Engineer: The target is a TusA-related sulfurtransferase from Bacillota.

Target sequence: MKTVDCLGDMCPIPIIKTRKALKKTEPGETIKVITDHSCVLEAIKSNFKKCNITHEEVINGIWEISITKN

Starting nanobody, numbered sequentially like the target: DVQLVESGGGLVQPGGSLRLSCAASGDISGIRYNGWYRQAPGKQRELVATINHVGRIRYADSVKGRFTISRDNAKNTVYLQMNSLRPEDTAVYYCNALEVREDSPRRLYWGQGTLVTVSS

This is the structural model for those sequences.
Amino acid sequence: MKTVDCLGDMCPIPIIKTRKALKKTEPGETIKVITDHSCVLEAIKSNFKKCNITHEEVINGIWEISITKN
Amino acid sequence: DVQLVESGGGLVQPGGSLRLSCAASGDISGIRYNGWYRQAPGKQRELVATINHVGRIRYADSVKGRFTISRDNAKNTVYLQMNSLRPEDTAVYYCNALEVREDSPRRLYWGQGTLVTVSS
Repeated sequence: MKTVDCLGDMCPIPIIKTRKALKKTEPGETIKVITDHSCVLEAIKSNFKKCNITHEEVINGIWEISITKN
Repeated sequence: DVQLVESGGGLVQPGGSLRLSCAASGDISGIRYNGWYRQAPGKQRELVATINHVGRIRYADSVKGRFTISRDNAKNTVYLQMNSLRPEDTAVYYCNALEVREDSPRRLYWGQGTLVTVSS
């Protein structure tokens, strides 16, 4: 399982990091993206529509986005 | 593992000031986020102030202009300067730290809390 550290990153940096991580990810595997910018969730949904995407708030203002490659 | 120890709490009159400290020890190399939270009796824990590893700071609206979060990397300590204290600031204050590493799940560490009482 891979974790992508996007704390402090503004778009498009989280998208770039996520795409790089997904290139190394096998179908059925999940990566976790950690962010403190609320725009990142919608940006990930828009850029990776073929993946299954869920999210949770770890603590106020910090989100964990789970992306599973199909 | 990471250990966090809060200090600096106490009794203060309205309008007074306190400075809280959150000293970190252990393997802190993966810490990417530090925060101060508080919990008053009968209430849910709420965000007070946060600082991430690139220096982005966030405050709850109720404390903006009165509280200041800062970090001293040489001492591995995060501070909360609390000015113009009000009775409604009375709570147990907790610090936390979020560990993020590429090959493991994130981990959230908490201190044990320090009591702040604002009363005449």

Analyst: Every structure and outcome here is predicted by a model, and none rests on a binding measurement.

Engineer: What happens with R32Y, in the binder's CDR1?

Analyst: It ranks far lower than the starting design, our reference. Tyrosine still lies against target D5 and L7, but cannot make arginine's salt bridge with D5. Binder H53 gains a hydrogen bond to D5, while N52 loses its bond to target D36 and V100 shifts off D5 and I34. The lost charge pair and that rearrangement probably both contribute.

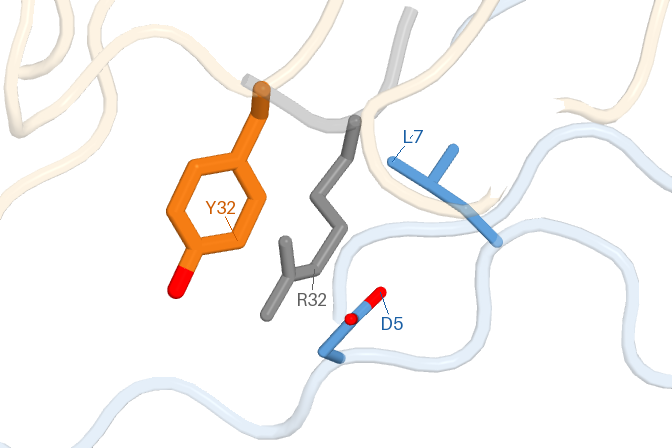
R32Y beside target D5 and L7, with the old side chain in gray, the new one in orange and target residues in blue. Each close-up shows one of several predicted models, with close polar atoms joined by dashes; the text follows the consensus of the predictions, so the two can differ.

Engineer: And E102L, in CDR3?

Analyst: This variant ranks lower. The backbone hydrogen bond to target T3 survives, and leucine adds contact with target K2, but binder R106 comes away from target I34. The added contact apparently does not compensate.

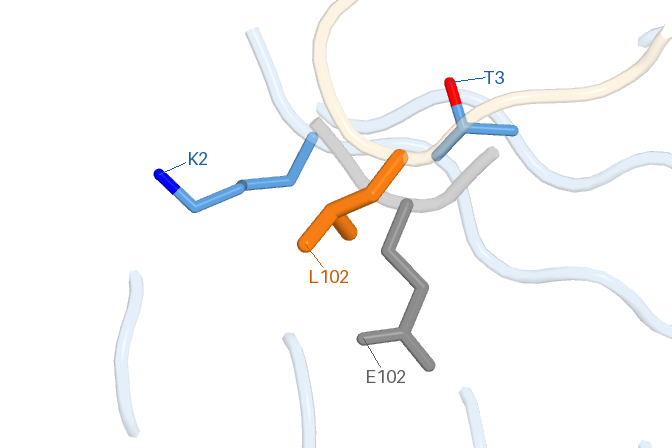
E102L with target K2 and T3.

Engineer: How does L108E fare, further along CDR3?

Analyst: It is predicted to be highly damaging. Leucine only grazes target V58 and I59, whereas glutamate presses against them, likely putting a charge in an unwelcome hydrophobic setting. Binder R106 also loses target I34, and framework W110 loses I59.

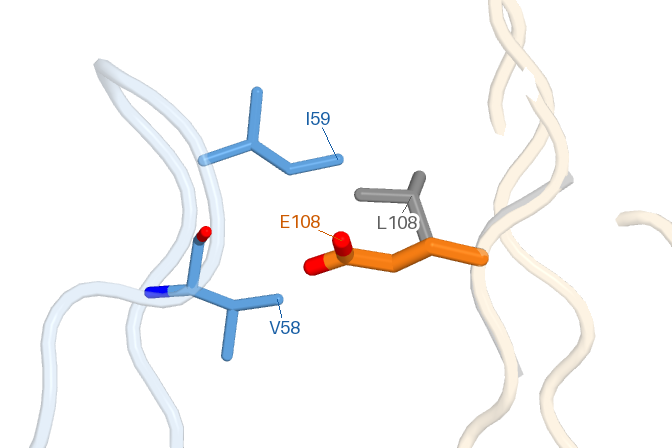
L108E next to target V58 and I59.

Engineer: What about R106N in the same loop?

Analyst: The design ranks much lower. Arginine lays its long side chain along target I34, V58 and E64 and forms salt bridges with E56 and E64. Short, neutral asparagine manages only a hydrogen bond to E64. Binder S104 and P105 also let go of target T3 and M1, suggesting that arginine holds this stretch of CDR3 in place.

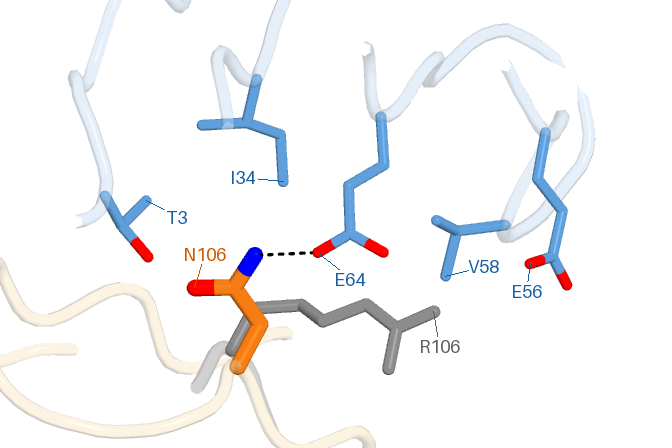
R106N among target T3, I34, E56, V58 and E64.

Engineer: What does E102I do?

Analyst: It ranks below the reference. Isoleucine keeps the backbone hydrogen bond to target T3 and adds nothing, so the contacts do not explain the drop. With leucine also lower, an aliphatic side chain seems a poor substitute here.

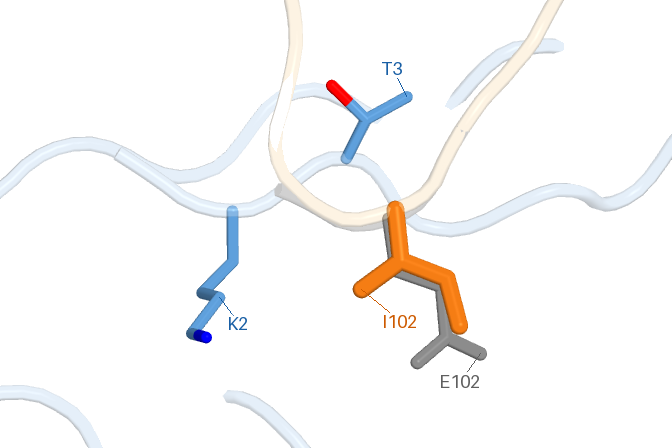
E102I near target K2 and T3.

Engineer: Suppose V54L in CDR2 is combined with L108I.

Analyst: The pair is predicted to be damaging. Leucine 54 moves closer to target G8 and isoleucine 108 to V58 and I59, all previously just brushed. However, binder R32 no longer nestles against target D5, and W110 loses I59, as it does with L108E. Crowding at 108 may displace W110, but neither mutation can be blamed alone.

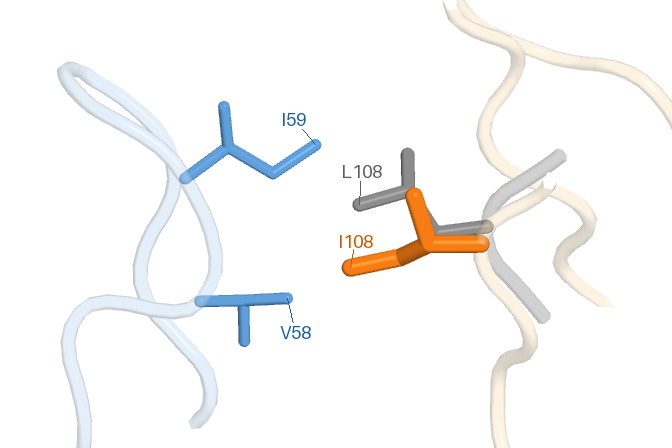
L108I alongside target V58 and I59.

Engineer: Does S104N, in CDR3, make a difference?

Analyst: It is predicted to be tolerated, with the ranking about unchanged. Both residues hydrogen-bond to target T3 through their backbone, which presumably leaves the side chain little to do. The reference keeps serine.

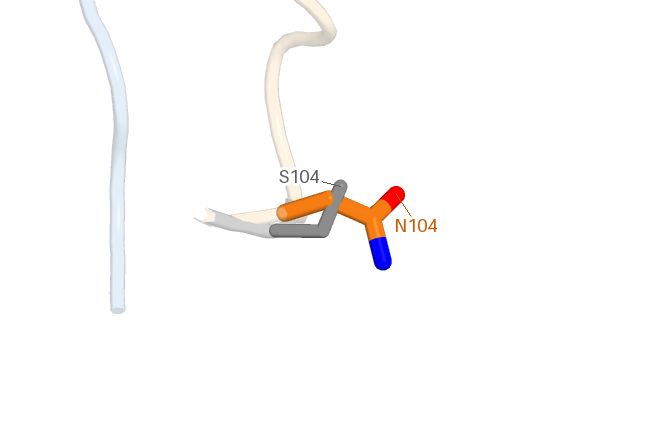
S104N, with no target residue near enough to be drawn.

Engineer: What comes of L98A, near the start of CDR3?

Analyst: It ranks far lower. Leucine lightly touches target L7, I34, V58 and I62, while alanine reaches only I62, and faintly. A new hydrogen bond from binder Y37 to the backbone of target N60, and closer contact between L108 and target V58, do not rescue it. Leucine probably fills a hydrophobic space, and may support CDR3 too.

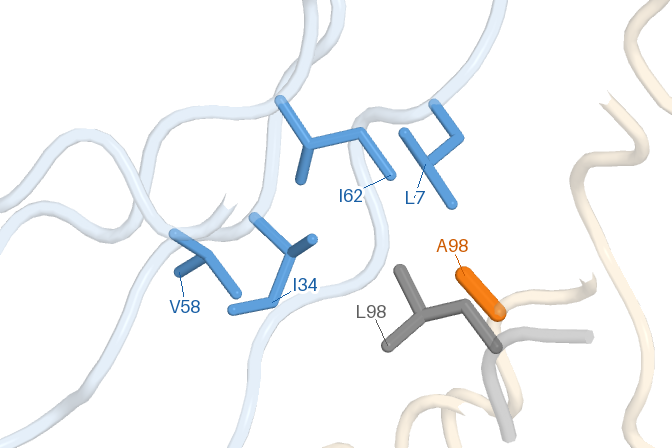
L98A facing target L7, I34, V58 and I62.

Engineer: How about V54R?

Analyst: This one ranks higher and becomes the reference. Where valine hardly reaches target G8, arginine rests against it and forms a salt bridge with D9. Leucine also reaches G8, in a pair that ranks lower, so pairing with the acidic loop residue is the likelier source of the gain.

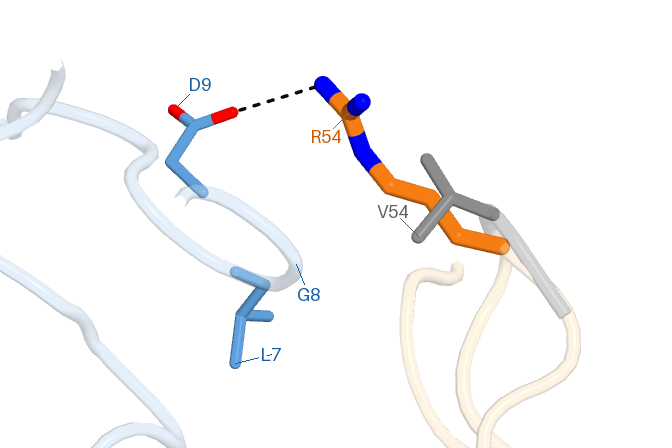
V54R at target L7, G8 and D9.

Engineer: With R54 in place, what do D103M and S104F do together in CDR3?

Analyst: They rank lower. Aspartate 103 sits at the fringe of target M1 and K2, and methionine only skims M1. Phenylalanine retains the backbone bond to target T3. Losing an acid near K2 or exposing hydrophobic groups could be costly, but the contacts do not settle the cause.

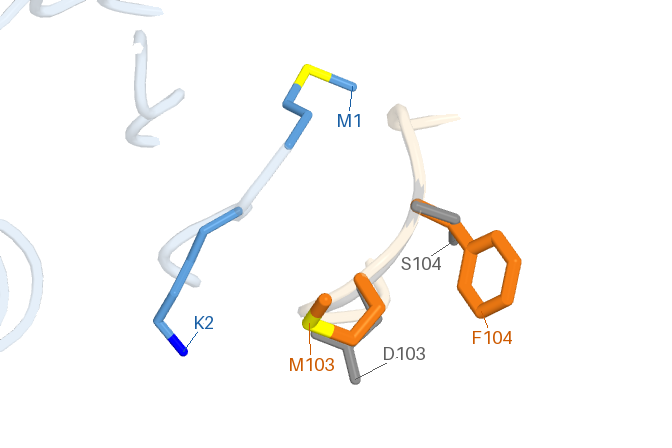
S104F and D103M near target M1 and K2.

Engineer: And R106N on this reference?

Analyst: Again it is predicted to be severely damaging. Asparagine touches target I34 and hydrogen-bonds to E64, but the salt bridges and V58 contact vanish, as do the holds of binder S104 and P105 on target T3 and M1. Binder R56 gains a salt bridge with target D36 and contact with H37, without making up the loss.

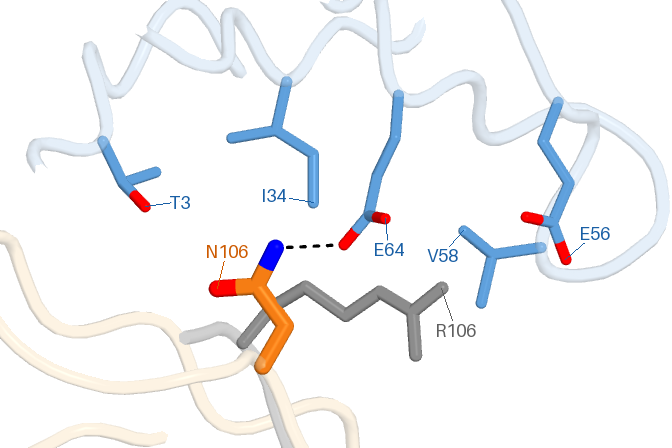
R106N with target T3, I34, E56, V58 and E64 around it.

Engineer: What is the effect of V100I, in CDR3?

Analyst: It is predicted to be advantageous, and is carried forward. Isoleucine keeps valine's contacts with target D5 and I34 and extends to L7, which binder R32 now leaves. The extra carbon seems to fill this largely hydrophobic patch better while preserving the branch near the backbone.

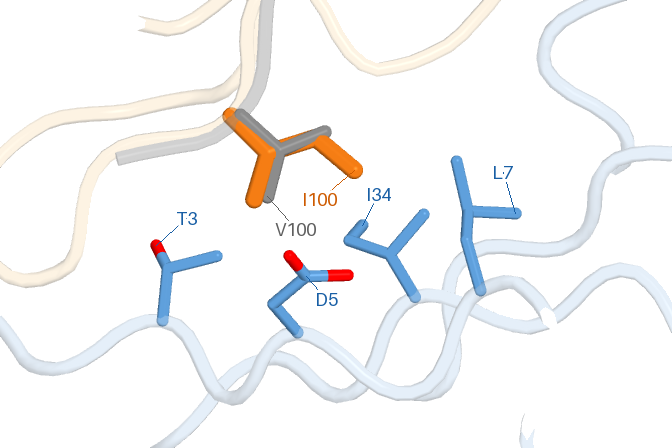
V100I against target T3, D5, L7 and I34.

Engineer: What if E102Y and D103Y go in together?

Analyst: The variant ranks higher, so both join the reference. Tyrosine 102 keeps the backbone bond to target T3 and leans on K2, while tyrosine 103 only brushes M1 and K2. An aromatic ring may suit the lysine's hydrocarbon stem, but leucine at 102 also touches K2 and ranks lower, so contact alone is not the explanation. The credit belongs to the pair.

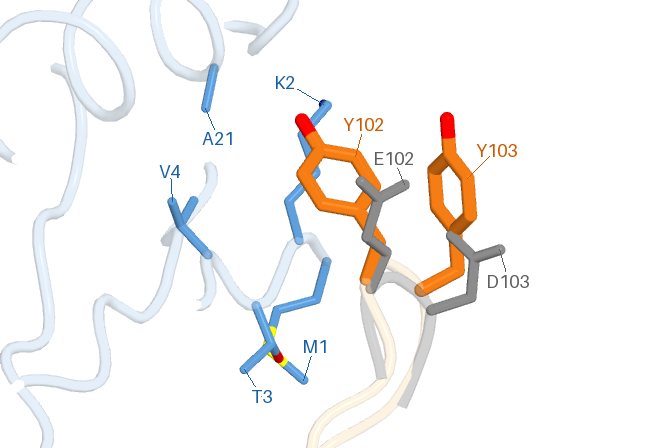
E102Y and D103Y with target M1, K2, T3, V4 and A21.

Engineer: How does Y33M, in CDR1, do with R106K?

Analyst: That combination ranks lower. Methionine keeps target I62 but trades I59 for L7. Lysine preserves arginine's contacts with target I34, V58 and E64, including the E64 salt bridge, but misses E56. Arginine's broader charged group may be better at spanning both glutamates, though the methionine could also be responsible.

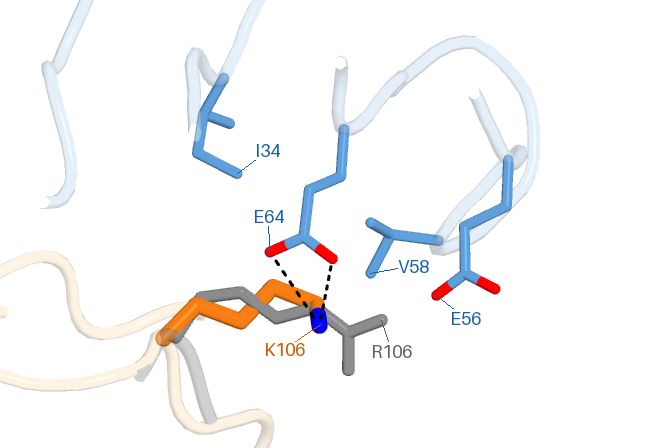
R106K beside target I34, E56, V58 and E64.

Engineer: And Y33L with Y102E?

Analyst: Together they are predicted to be strongly damaging. Leucine 33 holds target I62 but loses I59. Glutamate 102 keeps the K2 contact and T3 backbone bond, and even adds a salt bridge with K2. Either lost ring could matter, and a new charge pair evidently does not guarantee a gain.

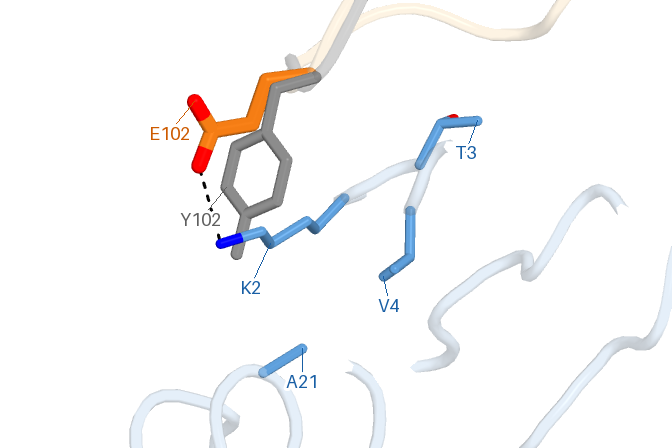
Y102E with target K2, T3, V4 and A21.

Engineer: What about H53F, in CDR2, plus I100L?

Analyst: The result ranks below the reference. Histidine is only marginally in touch with target D5 and L7, and phenylalanine settles against L7. Leucine 100 meets target D5, L7 and I34 just as isoleucine does. The contacts reveal no clear cause, and the mutations cannot be separated.

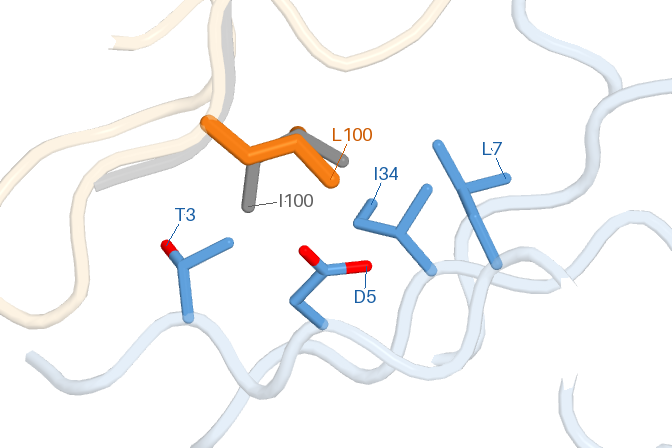
I100L among target T3, D5, L7 and I34.

Engineer: What does Y33H do on its own?

Analyst: It ranks about level, and tyrosine stays. Histidine keeps target I62 and gives up I59, while binder L98 draws closer to I62. So losing I59 from this position need not be costly, and may not explain the pairs containing methionine or leucine at 33. A ring might be what counts.

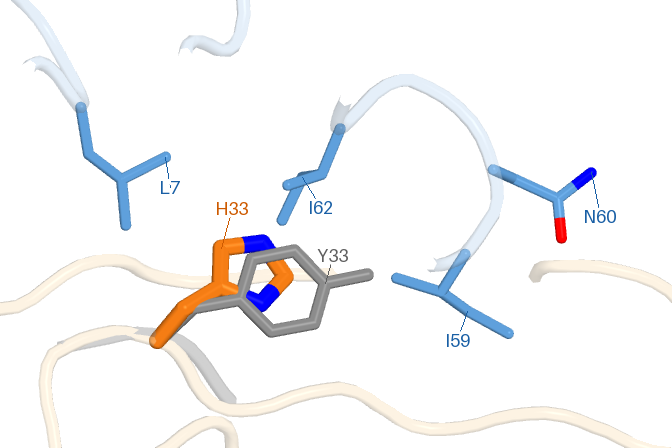
Y33H near target L7, I59, N60 and I62.

Engineer: And S104R?

Analyst: The mutation is predicted to be tolerated, with no real gain, and is not kept. As with asparagine, the backbone bond to target T3 persists and the side chain finds no partner.

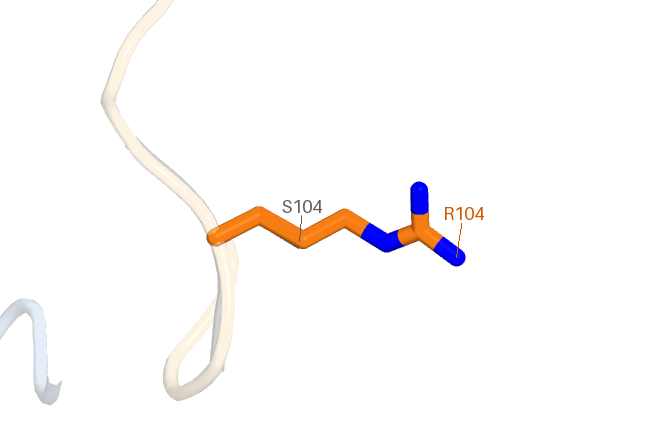
S104R, with no target residue within drawing range.

Engineer: Which design is best overall?

Analyst: The one carrying V54R, V100I, E102Y and D103Y. It ranks far higher than the start, and its interface is predicted with confidence.

Final sequence: DVQLVESGGGLVQPGGSLRLSCAASGDISGIRYNGWYRQAPGKQRELVATINHRGRIRYADSVKGRFTISRDNAKNTVYLQMNSLRPEDTAVYYCNALEIRYYSPRRLYWGQGTLVTVSS

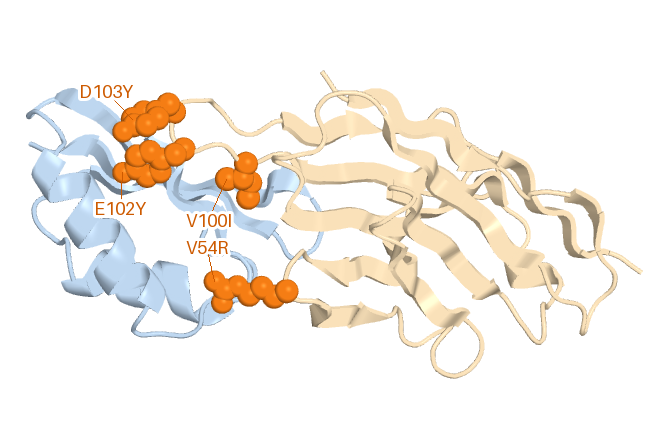
The final complex, with the target in pale blue, the binder in pale orange and the side chains that differ from the start as orange spheres.

Engineer: So what does this target want from a binder?

Analyst: The predictions favor arginines facing its acidic residues: binder R32 at target D5, R54 at D9, and R106 between E56 and E64, with its stem along I34 and V58. R54 is favored even though it ends up near the like charge of target K17.

Between these, they favor well-fitted hydrophobic side chains: isoleucine at binder 100 against target L7 and I34, and leucine at 98. A ring at 33, tyrosine or histidine, covers target I62, while framework Y37, L47 and W110 meet the region around target I59 and N60. Binder N52 adds a hydrogen bond to target D36.

At the target's N-terminal strand, CDR3 bonds to T3 through the backbone of 102 and 104. Tyrosines at 102 and 103 are favored as a pair, and 104 accepts serine, asparagine or arginine.

The predictions argue against swapping R32 for tyrosine or R106 for asparagine, shrinking L98, placing an acid at 108, or using leucine or isoleucine at 102. An added contact is poor grounds for a mutation if it disturbs those its neighbors already make.